# Residue replacements in a minibinder against an ascorbate-specific EIIA component

The target was the ascorbate-specific PTS system EIIA component from Negativicutes.

Target sequence: MFKELIAKQRVVFADGFDHWEDAIRAAAQPLLRDGAIEESYIDDMIASVNKFGPYIVIAPDVAMPHAQGGNGVKETSISFMKVNRPVSFSASSEHDARLLFVLASIDSNSHLDMLQALVAAISDDNILAQLPNTTCVADLQKMFA

Starting binder sequence: MSELEKLIELLKELAKKSPRLKRIAKFQIKELEKVKESEILEEYIKFYSEVVEAMFPNYKKNQ

This is the structural model for those sequences.
């Protein structure tokens, strides 16, 4: 997974955001650049958090921004962003996250395959211990060399 | 069993597989308890179930 994201330039590094909406927009930019998603999908991801709360935080330090329905998705795709200052998705620090994985899927089959690859990555203790310490693409290249 | 109860049981099984998965499962159970009386519970169950299913490819087959 990460080797492909590096090769496609779908990895973002940022220092911090005052607002989680800006973090989601920043994390999605490589997919928007590549035409994998439309702007409306980014708007839908933000609307989903406003409607349902921080359900996209699935583990300590890990958020998976996405929207249901596939509107504005042209290609099943992932982008990854590491933020040096944790992004706050609610008033509770339990919803702070440095690792954001934007998920875009056309259909339910590609959605499940994408989740399986991502879950395998975040379930690895070595990966999860090292990812928060990365600050540039070269750090990721060393991890996956 | 309710969909919430089914998900909690899967999270307990996930917790047995590794210390990392135990931390993820505990986090998700705690979040589900916080929202269990809320209108947003259905969306939590929907997404968390998809994440857990990805960790247990056989989940639907064993139901």
């Amino acid at each position: 997974m990460f080797k492909e994201l590096i090769a496609k330039q779908r990895v973002v590094f940022a220092d911090g955001f005052d607002h989680w909406e800006d973090a989601i927009r920043a994390a999605a930019q490589p997919l928007l650049r590549d035409g994998a998603i439309e702007e409306s999908y980014i708007d839908d991801m933000i609307a989903s958090v406003n409607k349902f709360g921080p359900y996209i935080v699935i583990a300590p330090d890990v958020a998976m921004p996405h929207a249901q329905g596939g509107n504005g998705v042209k290609e099943t795709s992932i982008s990854f962003m590491k933020v040096n200052r944790p992004v706050s998705f609610s008033a509770s620090s339990e919803h702070d996250a440095r690792l954001l994985f934007v998920l875009a899927s056309i259909d339910s089959n590609s959605h499940l395959d994408m989740l399986q690859a991502l879950v395998a990555a975040i379930s690895d203790d070595n990966i999860l211990a090292q990812l928060p310490n990365t600050t540039c693409v070269a750090d990721l290249q060393k991890m996956f060399a | 069993m309710s969909e919430l109860e089914k998900l909690i049981e899967l999270l307990k099984e996930l917790a047995k597989k590794s210390p990392r998965l135990k931390r993820i499962a505990k986090f998700q159970i705690k979040e589900l308890e916080k929202v269990k009386e809320s209108e947003i519970l259905e969306e939590y169950i929907k997404f968390y179930s998809e994440v857990v299913e990805a960790m247990f490819p056989n989940y639907k087959k064993n139901q």

None of these binders was made or assayed; all structures and binding outcomes are computed predictions.

## Trial 1

Proline in place of binder Gln28 produced far weaker predicted binding than the starting design, which served as the template. Gln28, in helix 2, had hydrogen-bonded to the backbone of target Ile58. Proline lost that bond and may also have distorted the helix, since binder Ile24 no longer rested against target Ala59.

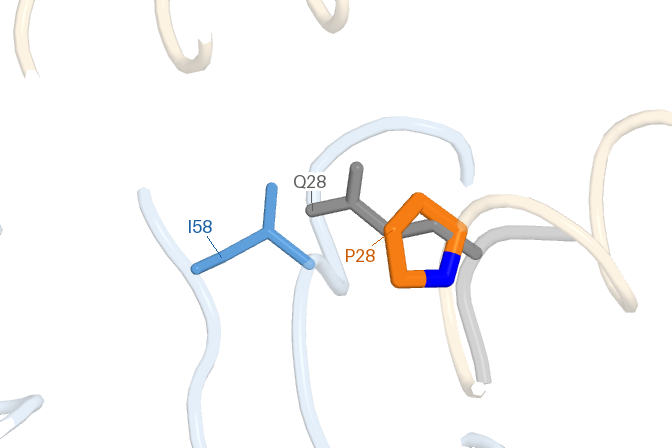
Proline (orange) in place of Gln28 (gray), beside target Ile58 (blue). These views use one predicted model apiece and draw its polar contacts as dashes; the discussion ignores those that don't recur across predictions.

## Trial 2

With histidine in place of Phe27 and tyrosine in place of Glu31, both in helix 2, predicted affinity fell steeply. His27 stayed against the target's Val57–Pro60 loop and bonded to the Val57 backbone, while binder Tyr48 lost its hold on that loop. Tyr31 touched target His95 without glutamate's hydrogen bond. Either replacement could have been responsible.

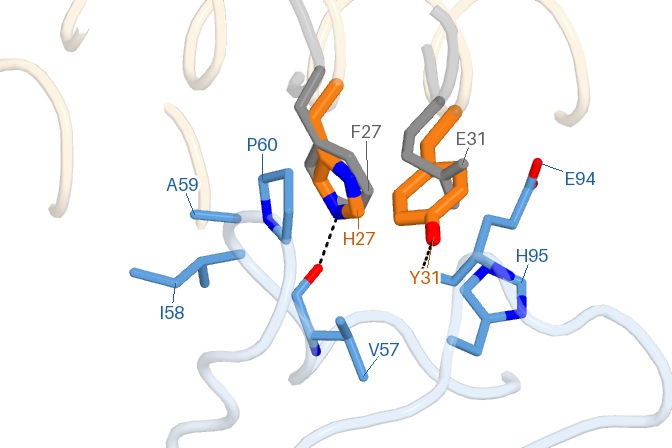
Histidine and tyrosine in place of Phe27 and Glu31, with target Val57–Pro60, Glu94 and His95.

## Trial 3

Against the template, aspartate in place of Glu31 was computed to be negative for binding. The shorter acid kept the hydrogen bond to target His95 and no longer approached the like charge of target Glu94, so the contacts did not explain the decline.

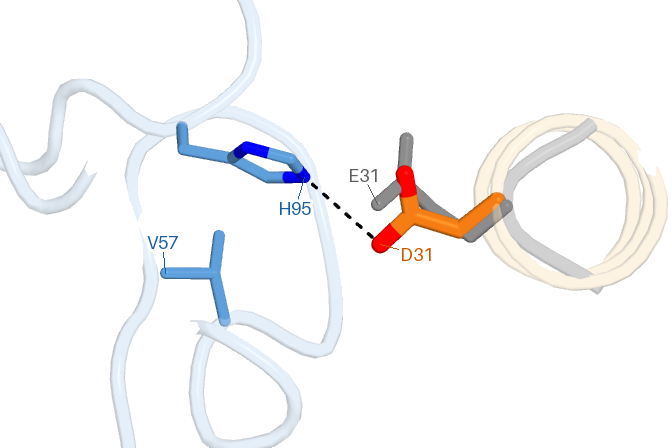
Aspartate in place of Glu31, with target Val57 and His95.

## Trial 4

Lysine in place of Tyr44, in helix 3, produced much weaker predicted binding. The tyrosine had lain against target Tyr55, whereas the variant could not be placed reliably on the target. A flexible, charged chain was probably a poor substitute for an aromatic ring.

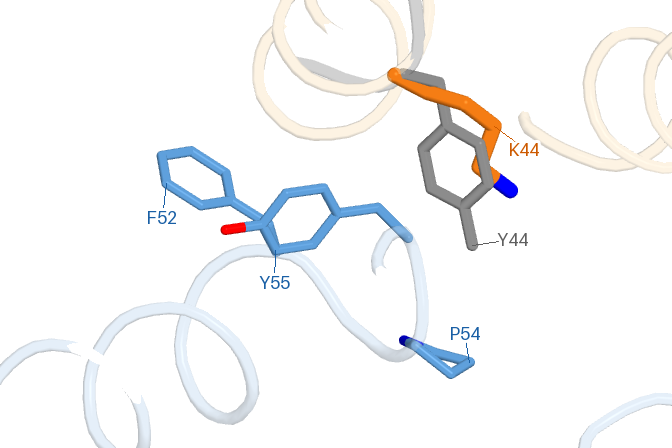
Lysine in place of Tyr44, with target Phe52, Pro54 and Tyr55.

## Trial 5

Predicted affinity for the variant with tryptophan in place of Leu21 and asparagine in place of Val51 dropped sharply. Leu21 had grazed target Ser123, and Val51 the hydrophobic target residues Ile58, Leu115 and Val119. No dependable bound arrangement emerged, so a penalty for tryptophan's bulk or asparagine's polarity remained conjecture.

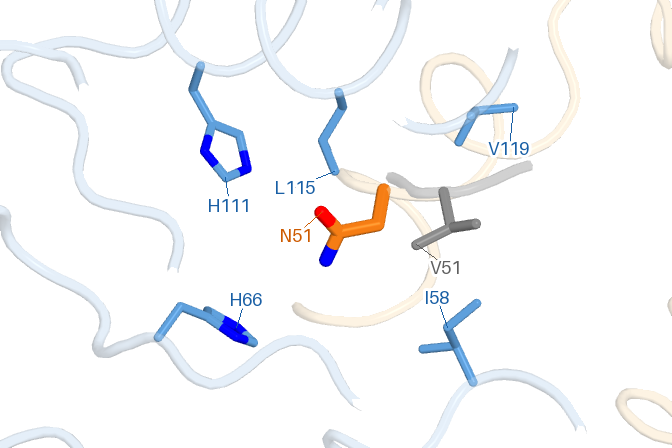
Asparagine in place of Val51, overlaid on the template's pose, with target Ile58, Leu115 and Val119.

## Trial 6

Aspartate in place of Glu31, combined with leucine in place of Lys34, compared unfavorably with the template in computed binding. Asp31 still bonded to target His95, but leucine gave up the salt bridge to target Glu94. Because Asp31 had been detrimental alone, the cost of losing that bridge was unclear.

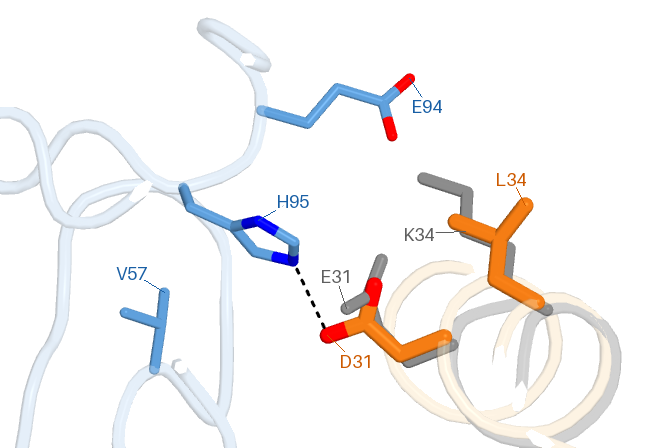
Aspartate and leucine in place of Glu31 and Lys34, with target Glu94 and His95.

## Trial 7

Proline in place of Leu21 and isoleucine in place of Phe27 gave far weaker modelled binding. Phe27 had covered target Val57 through Pro60; isoleucine reached only Pro60, and binder Tyr48 lost its bond to target Val57. Pro21 made no lasting contact. Both reduced loop coverage and a proline within helix 2 plausibly contributed.

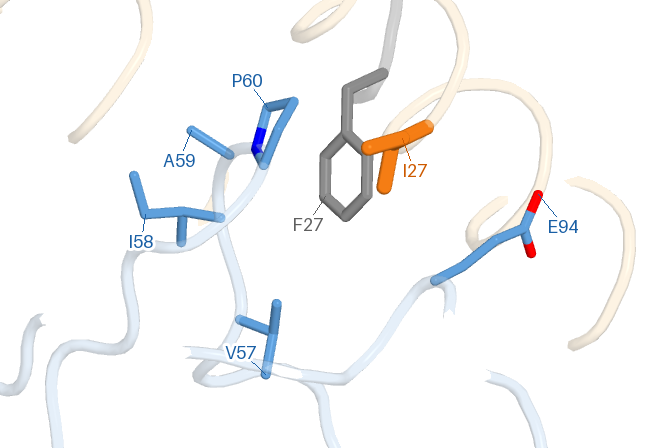
Isoleucine in place of Phe27, with target Val57–Pro60.

## Trial 8

With lysine in place of Glu43, in helix 3, predicted affinity went up, and the variant became the template. Both side chains lay against target Phe52 and Tyr55, leaving the gain unexplained by contacts. A positive charge may have suited these electron-rich rings better than a negative one.

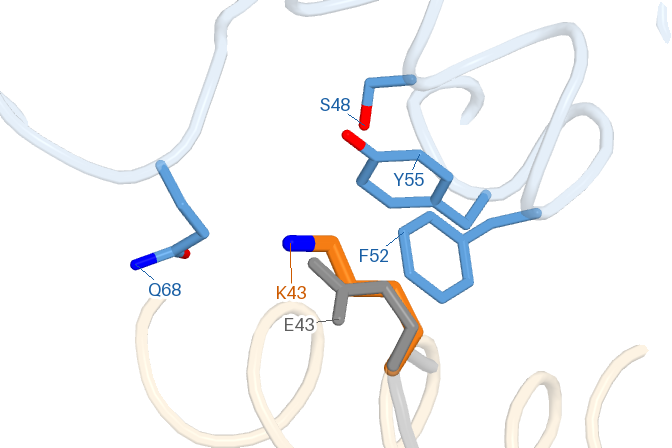
Lysine in place of Glu43, with target Phe52, Tyr55 and Gln68.

## Trial 9

Relative to the new template, aspartate in place of Phe47 had a negative computed effect on binding. This helix 3 ring had contacted target Tyr55, Ile58, Met64 and His66. Aspartate retained Tyr55 and hydrogen-bonded to His66, which probably did not repay the cost of placing a charge in a largely hydrophobic site.

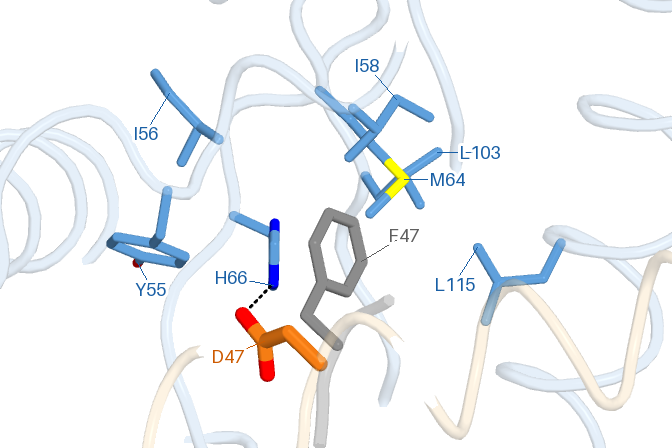
Aspartate in place of Phe47, with target Tyr55, Ile58, Met64 and His66.

## Trial 10

Aspartate in place of Arg20 and leucine in place of Phe27 produced much weaker predicted binding. Arg20 had rested on target Asp125 and Leu128; aspartate lost Leu128 and confronted Asp125 with a like charge. Leu27 kept target Ala59 and Pro60 but missed Val57 and Ile58. Repulsion and reduced packing may both have mattered.

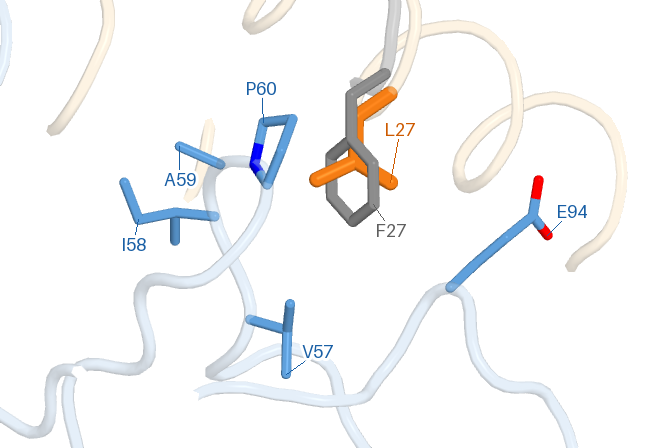
Leucine in place of Phe27, with target Val57–Pro60.

## Trial 11

For glutamine in place of Lys46 together with isoleucine in place of Pro57, predicted affinity rose, and both entered the template. Gln46 shed a marginal contact with target Gln68. Unlike the proline, Ile57 settled against target Leu112 and Gln116, and binder Arg23 and Ile24 also gained contacts. Added packing or a more regular helix 3 could account for the gain, although neither replacement was tried alone.

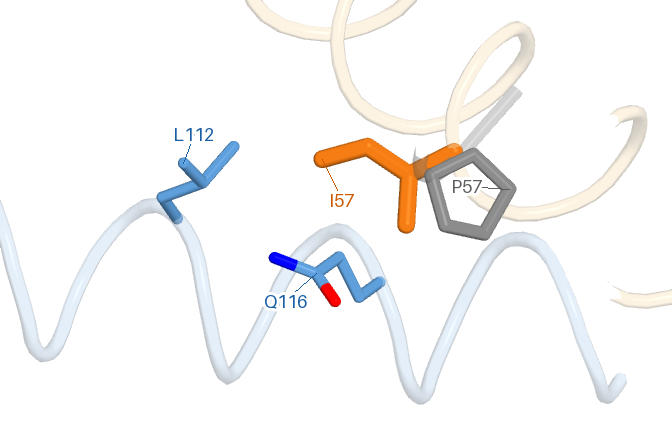
Isoleucine in place of Pro57, with target Leu112 and Gln116.

## Trial 12

Compared with the template, phenylalanine in place of Tyr44 plus leucine in place of Lys61 was essentially flat for computed binding. Phe44 lost the hydrogen bond to the backbone of target Tyr55 but lay against both Tyr55 and Pro54, suggesting that the ring mattered more than the hydroxyl. Leu61 gave up only a glancing contact with target Gln116.

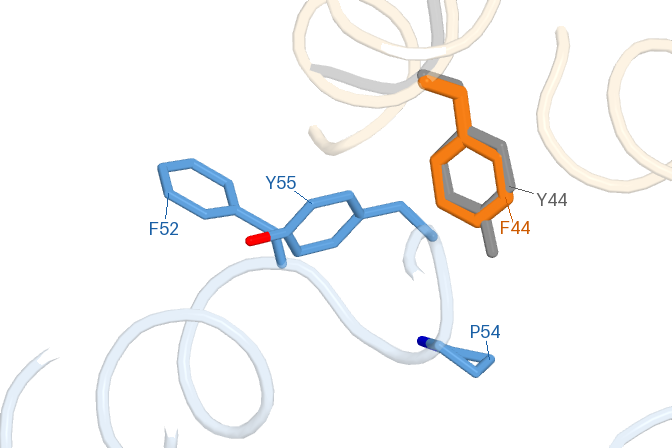
Phenylalanine in place of Tyr44, with target Phe52, Pro54 and Tyr55.

## Trial 13

Arginine in place of Tyr48 and aspartate in place of Asn58 yielded far weaker predicted binding. Tyr48 had bonded to the backbone of target Val57 and leaned on target Ile58, while binder Asn58 had touched target Val119. The variant's position on the target was uncertain, but either new charge may have been unsuited to these nonpolar neighbors.

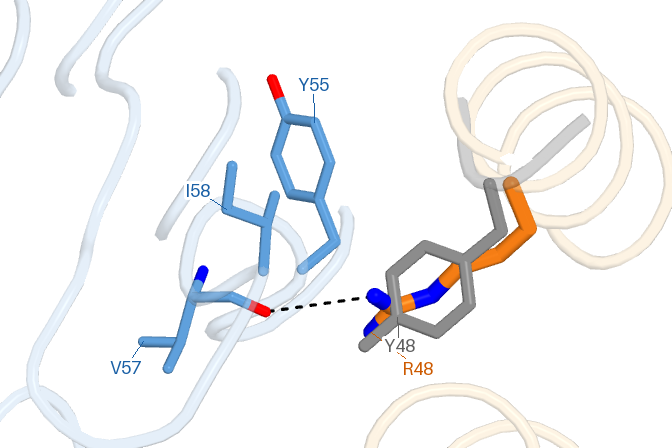
Arginine in place of Tyr48, with target Tyr55, Val57 and Ile58.

## Trial 14

With phenylalanine in place of Leu21, predicted affinity stayed about the same, and the template was retained. The ring made fuller contact with target Val119 and Ser123, and binder Arg20 gained a hydrogen bond. Losses may have offset this: binder Asn58 left Val119, and binder Tyr44 lost its bond to target Tyr55.

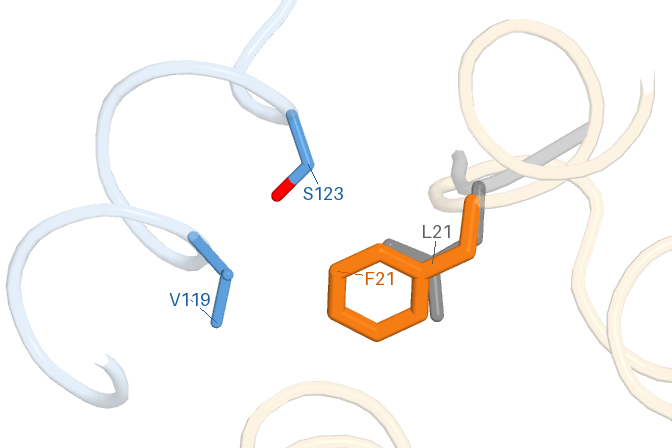
Phenylalanine in place of Leu21, with target Val119 and Ser123.

## Trial 15

Threonine in place of binder Ile57 was computed to be roughly neutral for binding and was not adopted. Threonine kept the contact with target Gln116 but lost Leu112, implying that this position did not need to reach the leucine.

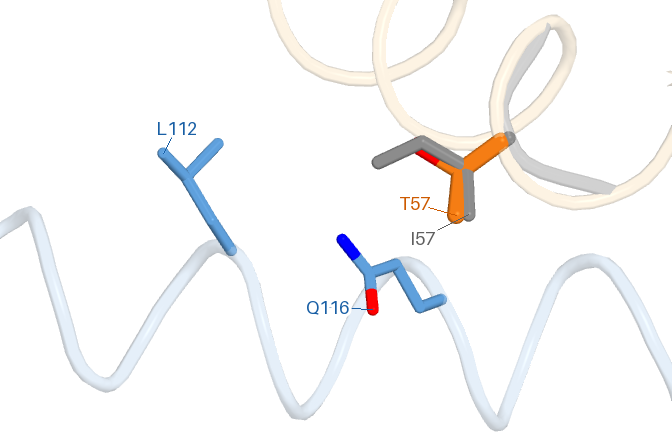
Threonine in place of Ile57, with target Leu112 and Gln116.

## Trial 16

Tyrosine in place of Leu21 and phenylalanine in place of Tyr44 left predicted binding essentially unaltered, so the template stood. Tyr21 engaged target Val119 and Ser123 more closely than leucine had, and Phe44 again exchanged a hydrogen bond for contact with target Pro54. Both rings appeared tolerated without offering an advantage.

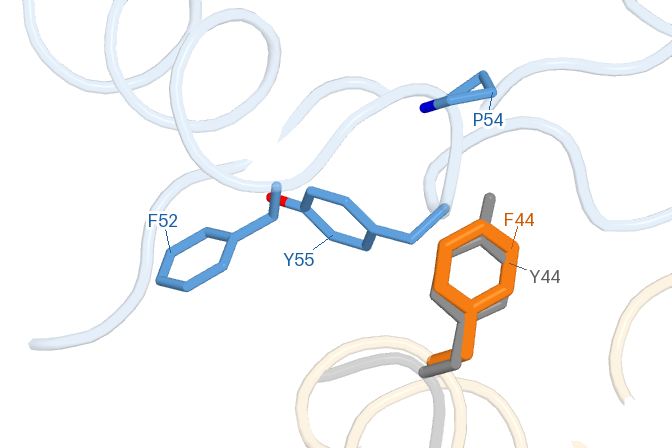
Phenylalanine in place of Tyr44, beside target Phe52, Pro54 and Tyr55.

## Trial 17

With threonine in place of Phe47 and valine in place of Asn58, predicted affinity increased, and both were carried forward. Thr47 kept only target Tyr55, while binder Val51 closed in on target Ile58. Binder Val58 spanned Gln116, Val119 and Ala120 on a target helix, where asparagine had met only Val119. That broader packing may have outweighed the loss of the ring, but the individual effects were not separated.

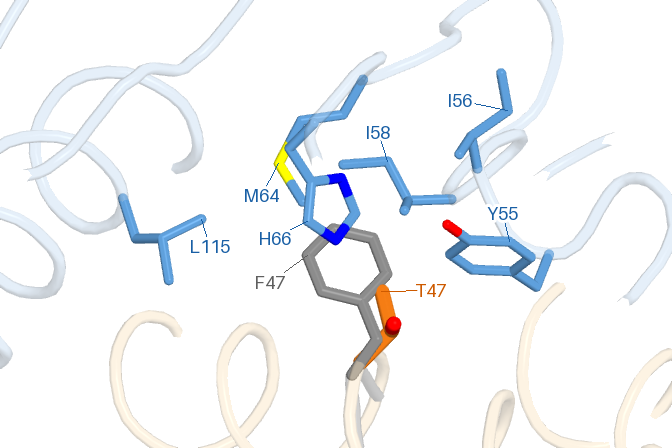
Threonine in place of Phe47, with target Tyr55, Ile58, Met64 and His66.

## Trial 18

Against the updated template, phenylalanine in place of Gln28 with isoleucine in place of Tyr44 was negative for computed binding. Phe28 touched target Ile58 but could not hydrogen-bond to its backbone, and Ile44 scarcely reached target Tyr55. Binder Tyr48 also lost its bond to target Val57, suggesting a looser hold on the whole loop.

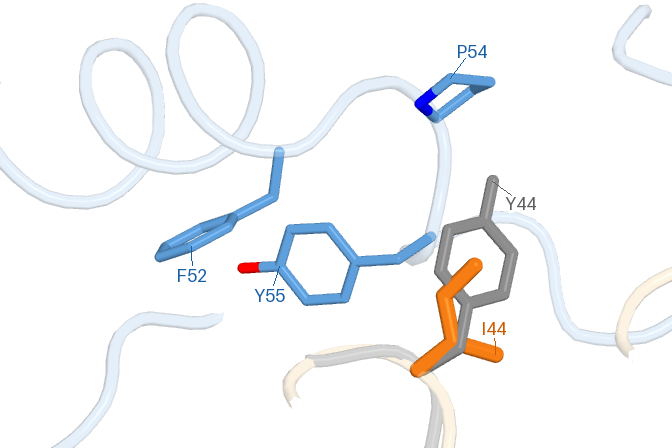
Isoleucine in place of Tyr44, with target Phe52, Pro54 and Tyr55.

## Trial 19

Lysine in place of Arg20 and arginine in place of Lys30 produced little change in predicted binding and were not kept. Lys20 lost the hydrogen bonds to target Ala120 and Ser123, and Arg30 lost the salt bridge to target Glu94. These polar links may have contributed little, at least while both charges were preserved.

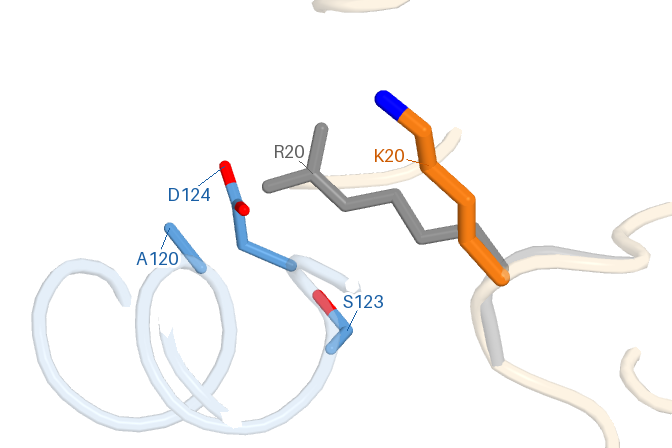
Lysine in place of Arg20, with target Ala120, Ser123 and Asp124.

## Final design and predicted preferences

The best design came from trial 17. It carried Lys43, Gln46, Thr47, Ile57 and Val58, all in helix 3, and was predicted to bind far better than the start.

Final binder sequence: MSELEKLIELLKELAKKSPRLKRIAKFQIKELEKVKESEILEKYIQTYSEVVEAMFIVYKKNQ

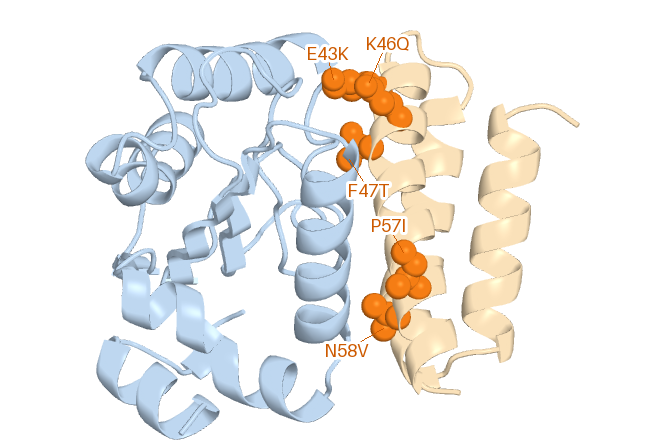
The final complex, with the target pale blue, the binder pale orange and the replaced side chains as orange spheres.

The predictions favored a firm hold on the target's Tyr55–Pro60 loop. The binder supplied this through a broad nonpolar ring at position 27, an aromatic residue at 44, and hydrogen bonds from Gln28 and Tyr48 to the loop's backbone. Beside target Phe52 and Tyr55, lysine was preferred to glutamate at binder position 43, and beside target His95, glutamate was preferred to aspartate at 31.

Along the target's Leu112–Ala120 helical surface, the favored design presented uncharged side chains: Ala54, Met55, Val58 and Ile57, for which threonine served about as well. Binder position 47 accepted phenylalanine or, alongside Val58, threonine, and position 21 tolerated leucine, phenylalanine or tyrosine.

The predictions argued against proline at binder position 28, lysine at 44 and aspartate at 47. Paired replacements suggested, less directly, avoiding proline at 21, smaller side chains at 27, an acid facing target Asp125, and charged or strongly polar groups at 48, 51 and 58, where the binder met hydrophobic surface.